Client: The target is a bacterial PUA domain-containing protein, and the binder is an antibody Fv.

Target sequence: LKTKGSMMIDTGAVAALHLGKSLLSVGVTGIEGDFHKGDAICILNTDKHEIARGLTNYAASDAKKIMGHKSSAFENILGYGGCAEMIHRDDLVLHAGKKS

Starting design, VH and VL: VH: QVQLQESGPGLVKPSQTLSLTCTVSAYTMRDLDRWNWIRQHPGKGLEWIGYIIFGELTFYNPSLKSRVTISRDTSKNQFSLKLSSVTAADTAVYYCARDNLVSPDESWGQGTTLTVSS VL: DIQMTQSPSSLSASVGDRVTITCRASQNVTGDFAWYQQKPGKVPKPLIYSISFLQSGVPSRFSGSGSGTDFTLTISSLQPEDVATYFCHQNTQLPSTFGAGTKLELK

Consultant: Every structure and binding outcome discussed here is a computer prediction; nothing has been measured.

Client: Can the VH F59Y mutant out-bind the starting design, which is the current lead?

Consultant: No, it is predicted to fall short. F59 sits in CDR-H2 (residues are numbered straight along each chain) and packs against T11, G12 and A15 of the target. Y59 keeps only T11. The ring is still there, so the likely problem is the added hydroxyl, a polar group on a patch where a plain aromatic face fits small residues. The starting design stays the lead.

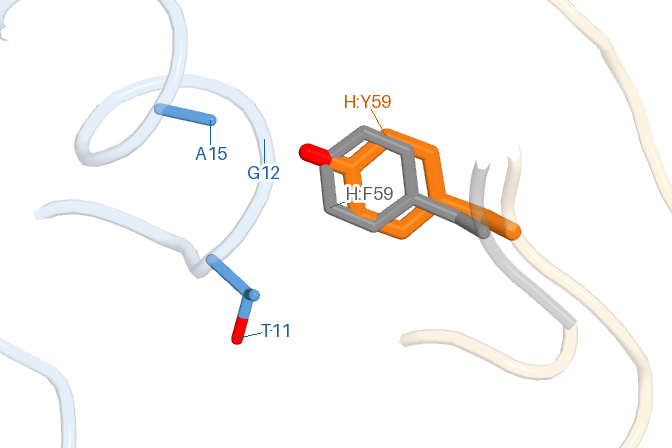
VH F59Y, shown with target residues T11, G12 and A15; the old side chain is gray, the new one orange and the target blue. Dashes in these pictures mark polar contacts in a single prediction; a bond that most other predictions lack is treated as absent in the text.

Client: Assume VH Y51F + VH P104K + VL G31T were introduced. Is binding to the target predicted to drop?

Consultant: Yes, and by a large margin. In CDR-H3, P104 only grazes K70 and S72, while K104 forms a salt bridge with target D10 and packs on V26. In CDR-H2, Y51 has a marginal contact with G12 that F51 loses. In CDR-L1, G31 pairs backbone to backbone with M67, and T31 merely brushes T29. The whole binder also settles in a different pose, so no single replacement can be blamed. Still, one new salt bridge evidently doesn't make up for the rest. The lead is unchanged.

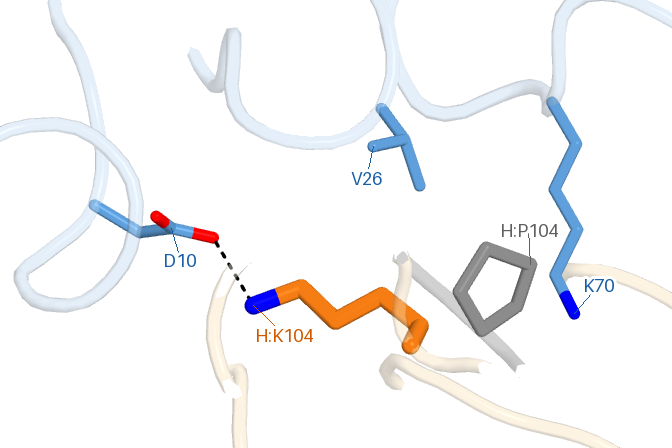
VH P104K, with the old binder laid onto the new pose, near target residues D10, V26 and K70.

Client: What does VH F59H + VL Y49I + VL S50T do to the strength of the complex?

Consultant: It is predicted to weaken it greatly. In the lead, VH F59 covers T11, G12 and A15, VL S50 in CDR-L2 packs on H69, and VL Y49, a framework residue, lightly touches S72. For this mutant the model cannot settle on a trustworthy placement, so there are no new contacts to interpret. Histidine is more polar than phenylalanine, which may hurt at position 59, but the three replacements came together and their shares can't be separated. The lead stands.

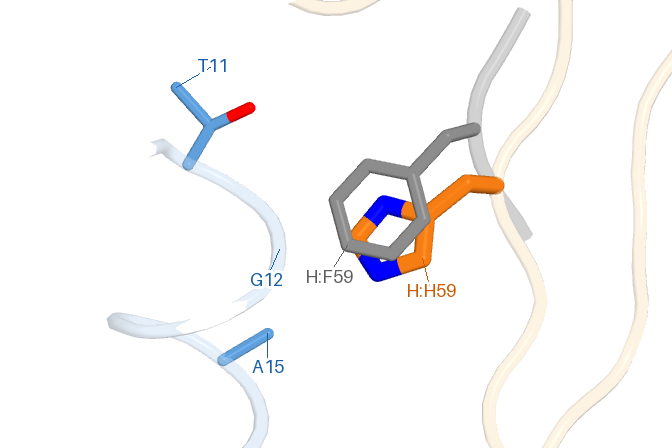
VH F59H, shown with target residues T11, G12 and A15.

Client: Tell me whether VL N91L leaves the binder binding the target better or worse than the current lead.

Consultant: Neither; predicted binding looks about equal. Position 91 is in CDR-L3, but neither N91 nor L91 holds a steady contact with the target. Exchanging a polar side chain for a greasy one probably matters little where the target is out of reach. The lead is kept as it was.

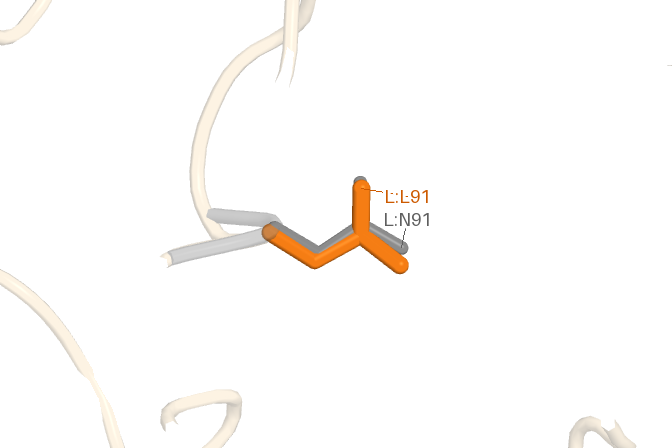
VL N91L, with no target residue close enough to be drawn.

Client: Can the VH L32D + VL T30V mutant out-bind the current lead?

Consultant: Yes, it is predicted to bind better. VH position 32, in CDR-H1, has no steady target contact before or after. In CDR-L1, V30 packs on T29 and M67 just as T30 does. Elsewhere, VL G31 loses its backbone pairing with M67 and VL D32 its packing on G68, so the contacts don't explain the gain. Valine's less polar side chain may suit M67, but the two replacements aren't separated. Both are carried forward in the new lead.

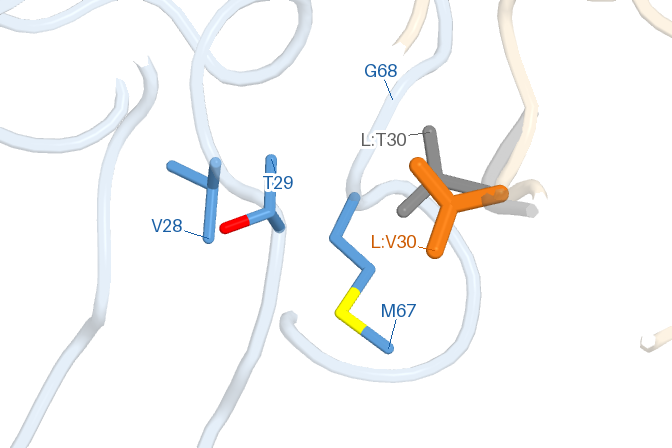
VL T30V, shown with target residues V28, T29, M67 and G68.

Client: Assume VL D32N were introduced. Is binding to the target predicted to drop?

Consultant: No, it's predicted to rise. D32, in CDR-L1, pairs backbone to backbone with G68. N32 keeps that pairing, packs on G68, and adds hydrogen bonds from its side chain to the backbone of V26 and G68. VL G31 also regains its backbone pairing with M67. This replacement was made alone, so the gain is its own. A neutral amide probably suits these exposed backbone groups better than a charged acid. N32 joins the lead.

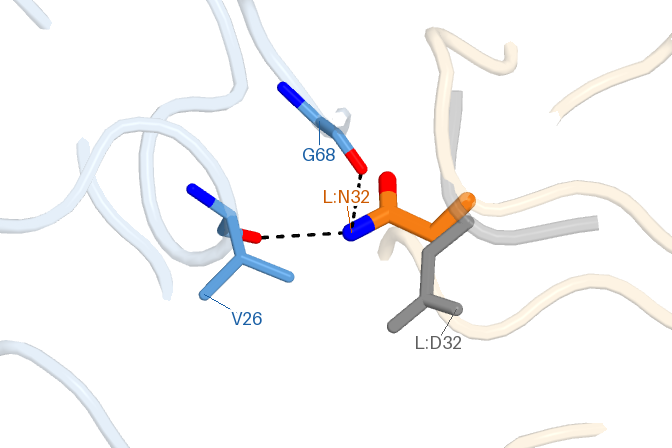
VL D32N, shown with target residues V26 and G68.

Client: What does VH L57T + VH S103D + VL V30L do to the strength of the complex?

Consultant: It is predicted to weaken it severely. L57, in CDR-H2, packs on A15 and L19, which T57 only skims. In CDR-H3, D103 keeps the backbone hydrogen bond that S103 makes to K70. In CDR-L1, L30 still covers T29 and M67 but gives up V30's contact with G68. Backbone pairings from VH V102 to S72 and from VL G31 to M67 disappear too, as does VL T92's packing on T29. Threonine's smaller, more polar side chain is a plausible contributor at 57, though the trio can't be split. The lead holds.

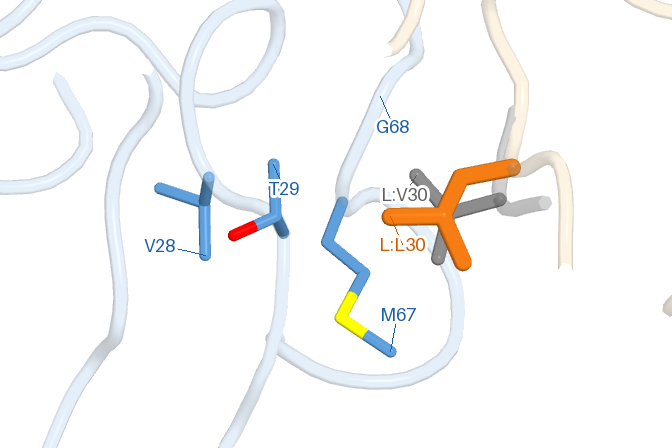
VL V30L, shown with target residues V28, T29, M67 and G68.

Client: Tell me whether VH L101R leaves the binder binding the target better or worse than the current lead.

Consultant: Worse, by prediction. L101 is in CDR-H3 and packs on L24, and R101 still reaches that residue. What disappears is on the other chain: the side-chain hydrogen bond from VL N32 to the backbone of G68. With only this one replacement made, the likely reason is a charged side chain placed against a nonpolar leucine. The lead keeps L101.

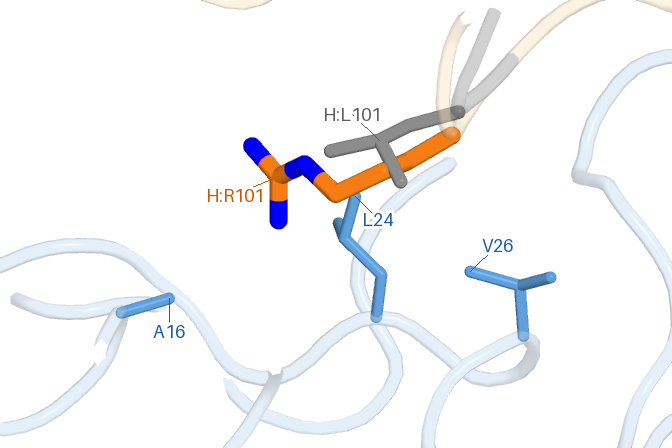
VH L101R, shown with target residues A16, L24 and V26.

Client: Can the VH F54V + VL N32D mutant out-bind the current lead?

Consultant: No, it is predicted to fall far short. In CDR-H2, F54 packs on A16, L19 and K21; V54 just grazes L19 and K21. In CDR-L1, D32 keeps the backbone pairing with G68 but loses N32's side-chain hydrogen bonds to V26 and G68. VL V30 and T92 also stop packing on T29. Valine is probably too small to cover the surface that phenylalanine does, and D32 undoes a replacement that helped by itself, but the two shares remain unknown. The lead is untouched.

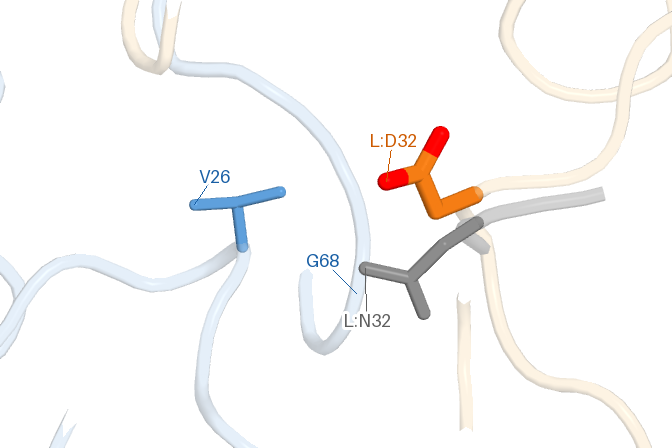
VL N32D, shown with target residues V26 and G68.

Client: Assume VH L57V + VL F53N + VL L94V were introduced. Is binding to the target predicted to drop?

Consultant: Yes, it's predicted to drop. In CDR-H2, V57 has only a light touch on A15 and L19, where L57 packs. In CDR-L2, F53 packs on N76 and I77, while N53 scarcely meets A73 and N76. In CDR-L3, position 94 has a slight contact with T11 either way. VL I51 gains packing on H69, but VH F59 loses A15 and VL N32 loses its side-chain bond to G68. Smaller or more polar side chains probably cover the helices less well, though no one replacement can be singled out. The lead remains.

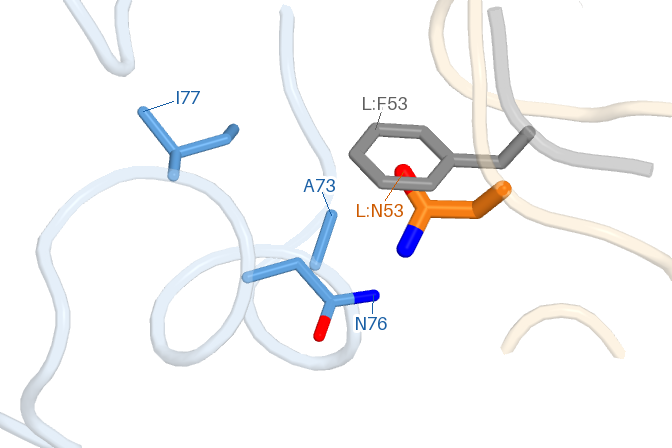
VL F53N, shown with target residues A73, N76 and I77.

Client: What does VH T28S do to the strength of the complex?

Consultant: Nothing notable is predicted. Position 28 lies in CDR-H1, and neither T28 nor S28 has a steady contact with the target. The two side chains are also alike, both small and carrying a hydroxyl, so a flat result is unsurprising. The lead goes on with T28.

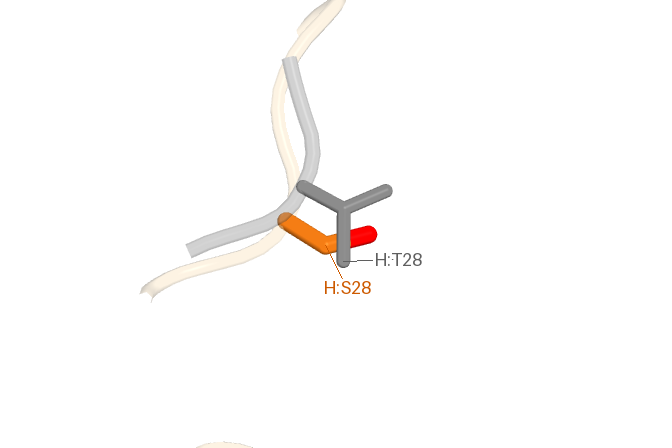
VH T28S, with no target residue close enough to be drawn.

Client: Tell me whether VL F53W + VL T92Q leaves the binder binding the target better or worse than the current lead.

Consultant: Worse, according to the prediction. W53 in CDR-L2 still packs on N76 and I77, and Q92 in CDR-L3 still packs on T29, as F53 and T92 do. The losses are in CDR-L1: G31's backbone pairing with M67, and N32's packing on G68 and side-chain bond to it. Both new side chains are larger, which may crowd the light chain's fit, but the contacts don't show which matters. The lead stays.

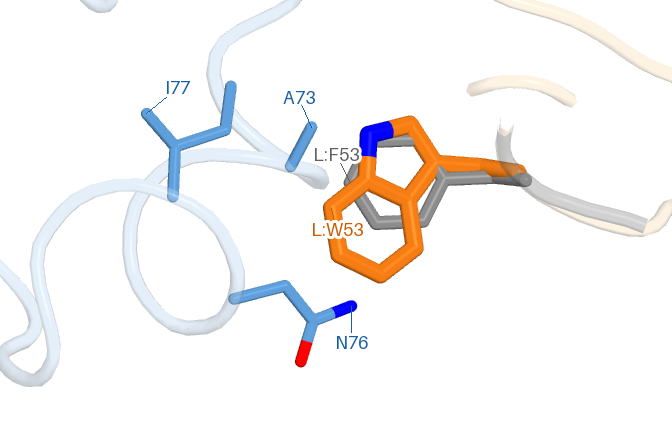
VL F53W, shown with target residues A73, N76 and I77.

Client: Can the VH F54Y + VH L57F + VH L101D mutant out-bind the current lead?

Consultant: No, it is predicted to be far weaker. In CDR-H2, Y54 holds A16, L19 and K21 as F54 does, and F57 holds A15 and L19 as L57 does. In CDR-H3, D101 exchanges L24 for V26. VL V30 also loses its packing on T29. An acid facing nonpolar V26 is a likely liability, but the replacements came as a set, so neither Y54 nor F57 is judged by this result. The lead is retained.

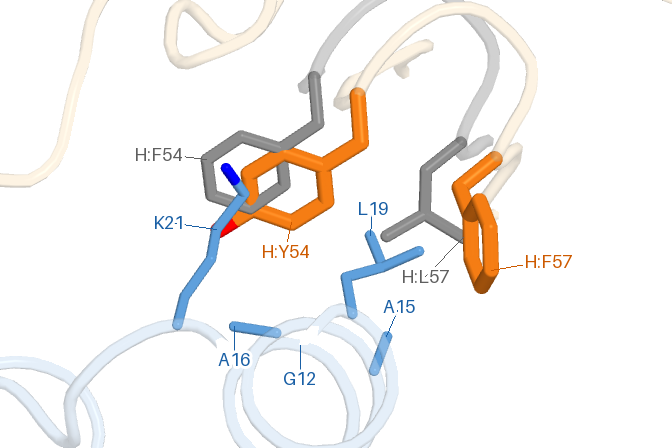
VH F54Y and VH L57F, shown with target residues G12, A15, A16, L19 and K21.

Client: Assume VL T92I were introduced. Is binding to the target predicted to drop?

Consultant: Yes, predicted to drop sharply, from one replacement. T92 in CDR-L3 packs on T29, whereas I92 makes only glancing contact with D10 and T29. CDR-L1 suffers as well: V30 loses T29, G31 loses its backbone pairing with M67, and N32 loses its side-chain bond to V26. Isoleucine's extra bulk is probably poorly accommodated here. The lead keeps T92.

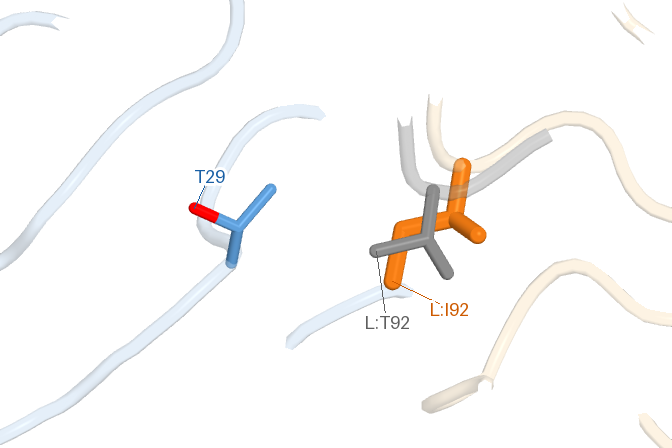
VL T92I, shown with target residue T29.

Client: What does VH F54Y + VL N91D + VL L94T do to the strength of the complex?

Consultant: It is predicted to strengthen it. In CDR-H2, Y54 packs on A16, L19 and K21, just like F54. In CDR-L3, position 91 still has no steady contact, and T94 touches T11 as lightly as L94 does. One listed difference is that VH R34 no longer sits close to target K70, which may ease a repulsion between two positive charges. Which replacement brings the benefit is unresolved. All three enter the new lead.

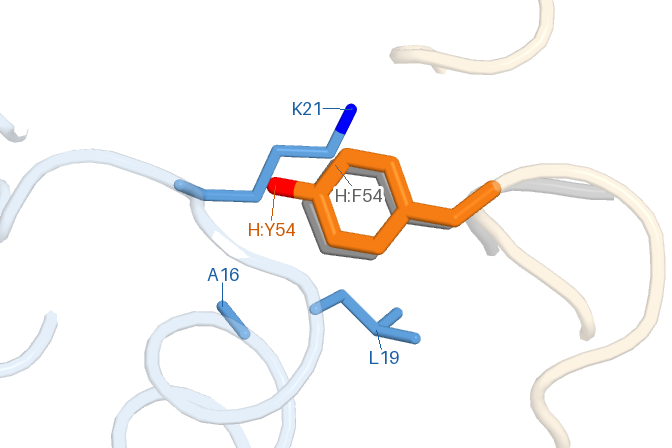
VH F54Y, shown with target residues A16, L19 and K21.

Client: Tell me whether VH Y54F + VH L101F + VH V102G leaves the binder binding the target better or worse than the current lead.

Consultant: Much worse, by prediction. F54 keeps Y54's contacts with A16, L19 and K21, and F101 keeps L101's with L24 and V26. The change shows at position 102 in CDR-H3: V102 pairs backbone to backbone with S71 and S72, while G102 retains just a backbone hydrogen bond to S71. That loss probably contributes, but the set doesn't isolate it. The lead is unchanged.

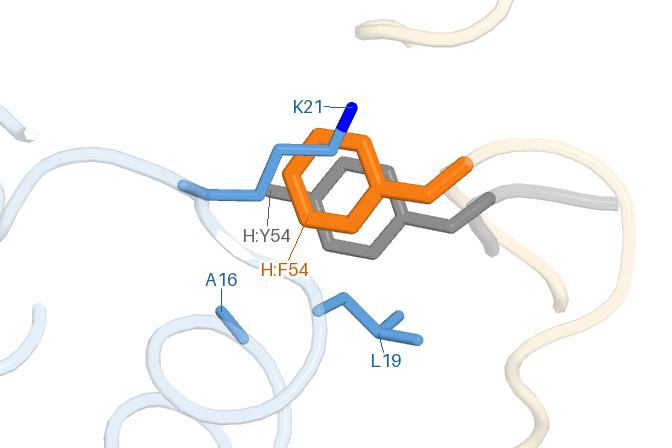
VH Y54F, shown with target residues A16, L19 and K21.

Client: Which design is best overall, then?

Consultant: The one carrying VH L32D + VH F54Y + VL T30V + VL D32N + VL N91D + VL L94T. It is predicted to bind far better than the starting design.

Best design, VH and VL: VH: QVQLQESGPGLVKPSQTLSLTCTVSAYTMRDDDRWNWIRQHPGKGLEWIGYIIYGELTFYNPSLKSRVTISRDTSKNQFSLKLSSVTAADTAVYYCARDNLVSPDESWGQGTTLTVSS VL: DIQMTQSPSSLSASVGDRVTITCRASQNVVGNFAWYQQKPGKVPKPLIYSISFLQSGVPSRFSGSGSGTDFTLTISSLQPEDVATYFCHQDTQTPSTFGAGTKLELK

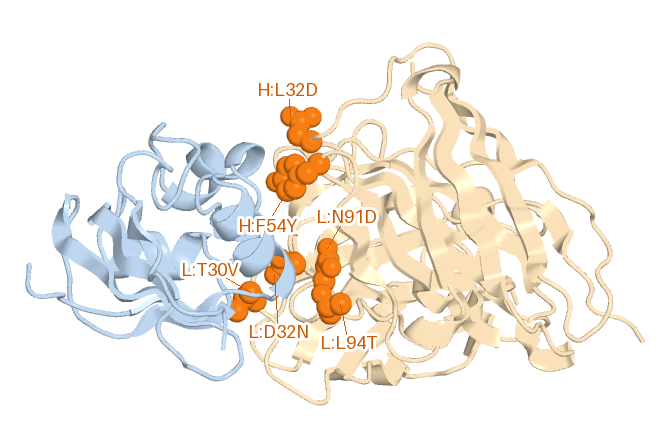
The whole complex, target pale blue and binder pale orange, with side chains that differ from the start as orange spheres.

Client: What does this target want from a binder?

Consultant: On the heavy chain, the predictions favor nonpolar and aromatic cover over the helix around T11 to L19. Position 59 favors phenylalanine over tyrosine. Position 54 seems to want a large aromatic ring; tyrosine and phenylalanine make the same contacts, and the choice between them is unsettled. Leucine at 57 is the safest choice, since threonine, valine and phenylalanine all appear only in weaker combinations. At 101, keep leucine beside L24 and V26 and avoid arginine; aspartate and phenylalanine are doubtful, having been tried only in sets. V102 is worth keeping for its backbone bonds to S71 and S72.

On the light chain, the clearest lesson is asparagine at 32, a neutral polar side chain that reaches the backbone of V26 and G68. Valine at 30 came in with a predicted gain, though not alone. Threonine at 92 should stay small: isoleucine is predicted to be costly, and glutamine came with a loss. Phenylalanine at 53 suits A73, N76 and I77, with asparagine and tryptophan both found in weaker mutants.

Positions without steady contact, such as VH 28 and VL 91, tolerate at least some replacements. Above all, the predictions warn against charge on the nonpolar patches, undersized side chains over the helices, and counting on a single new salt bridge to rescue a disturbed pose.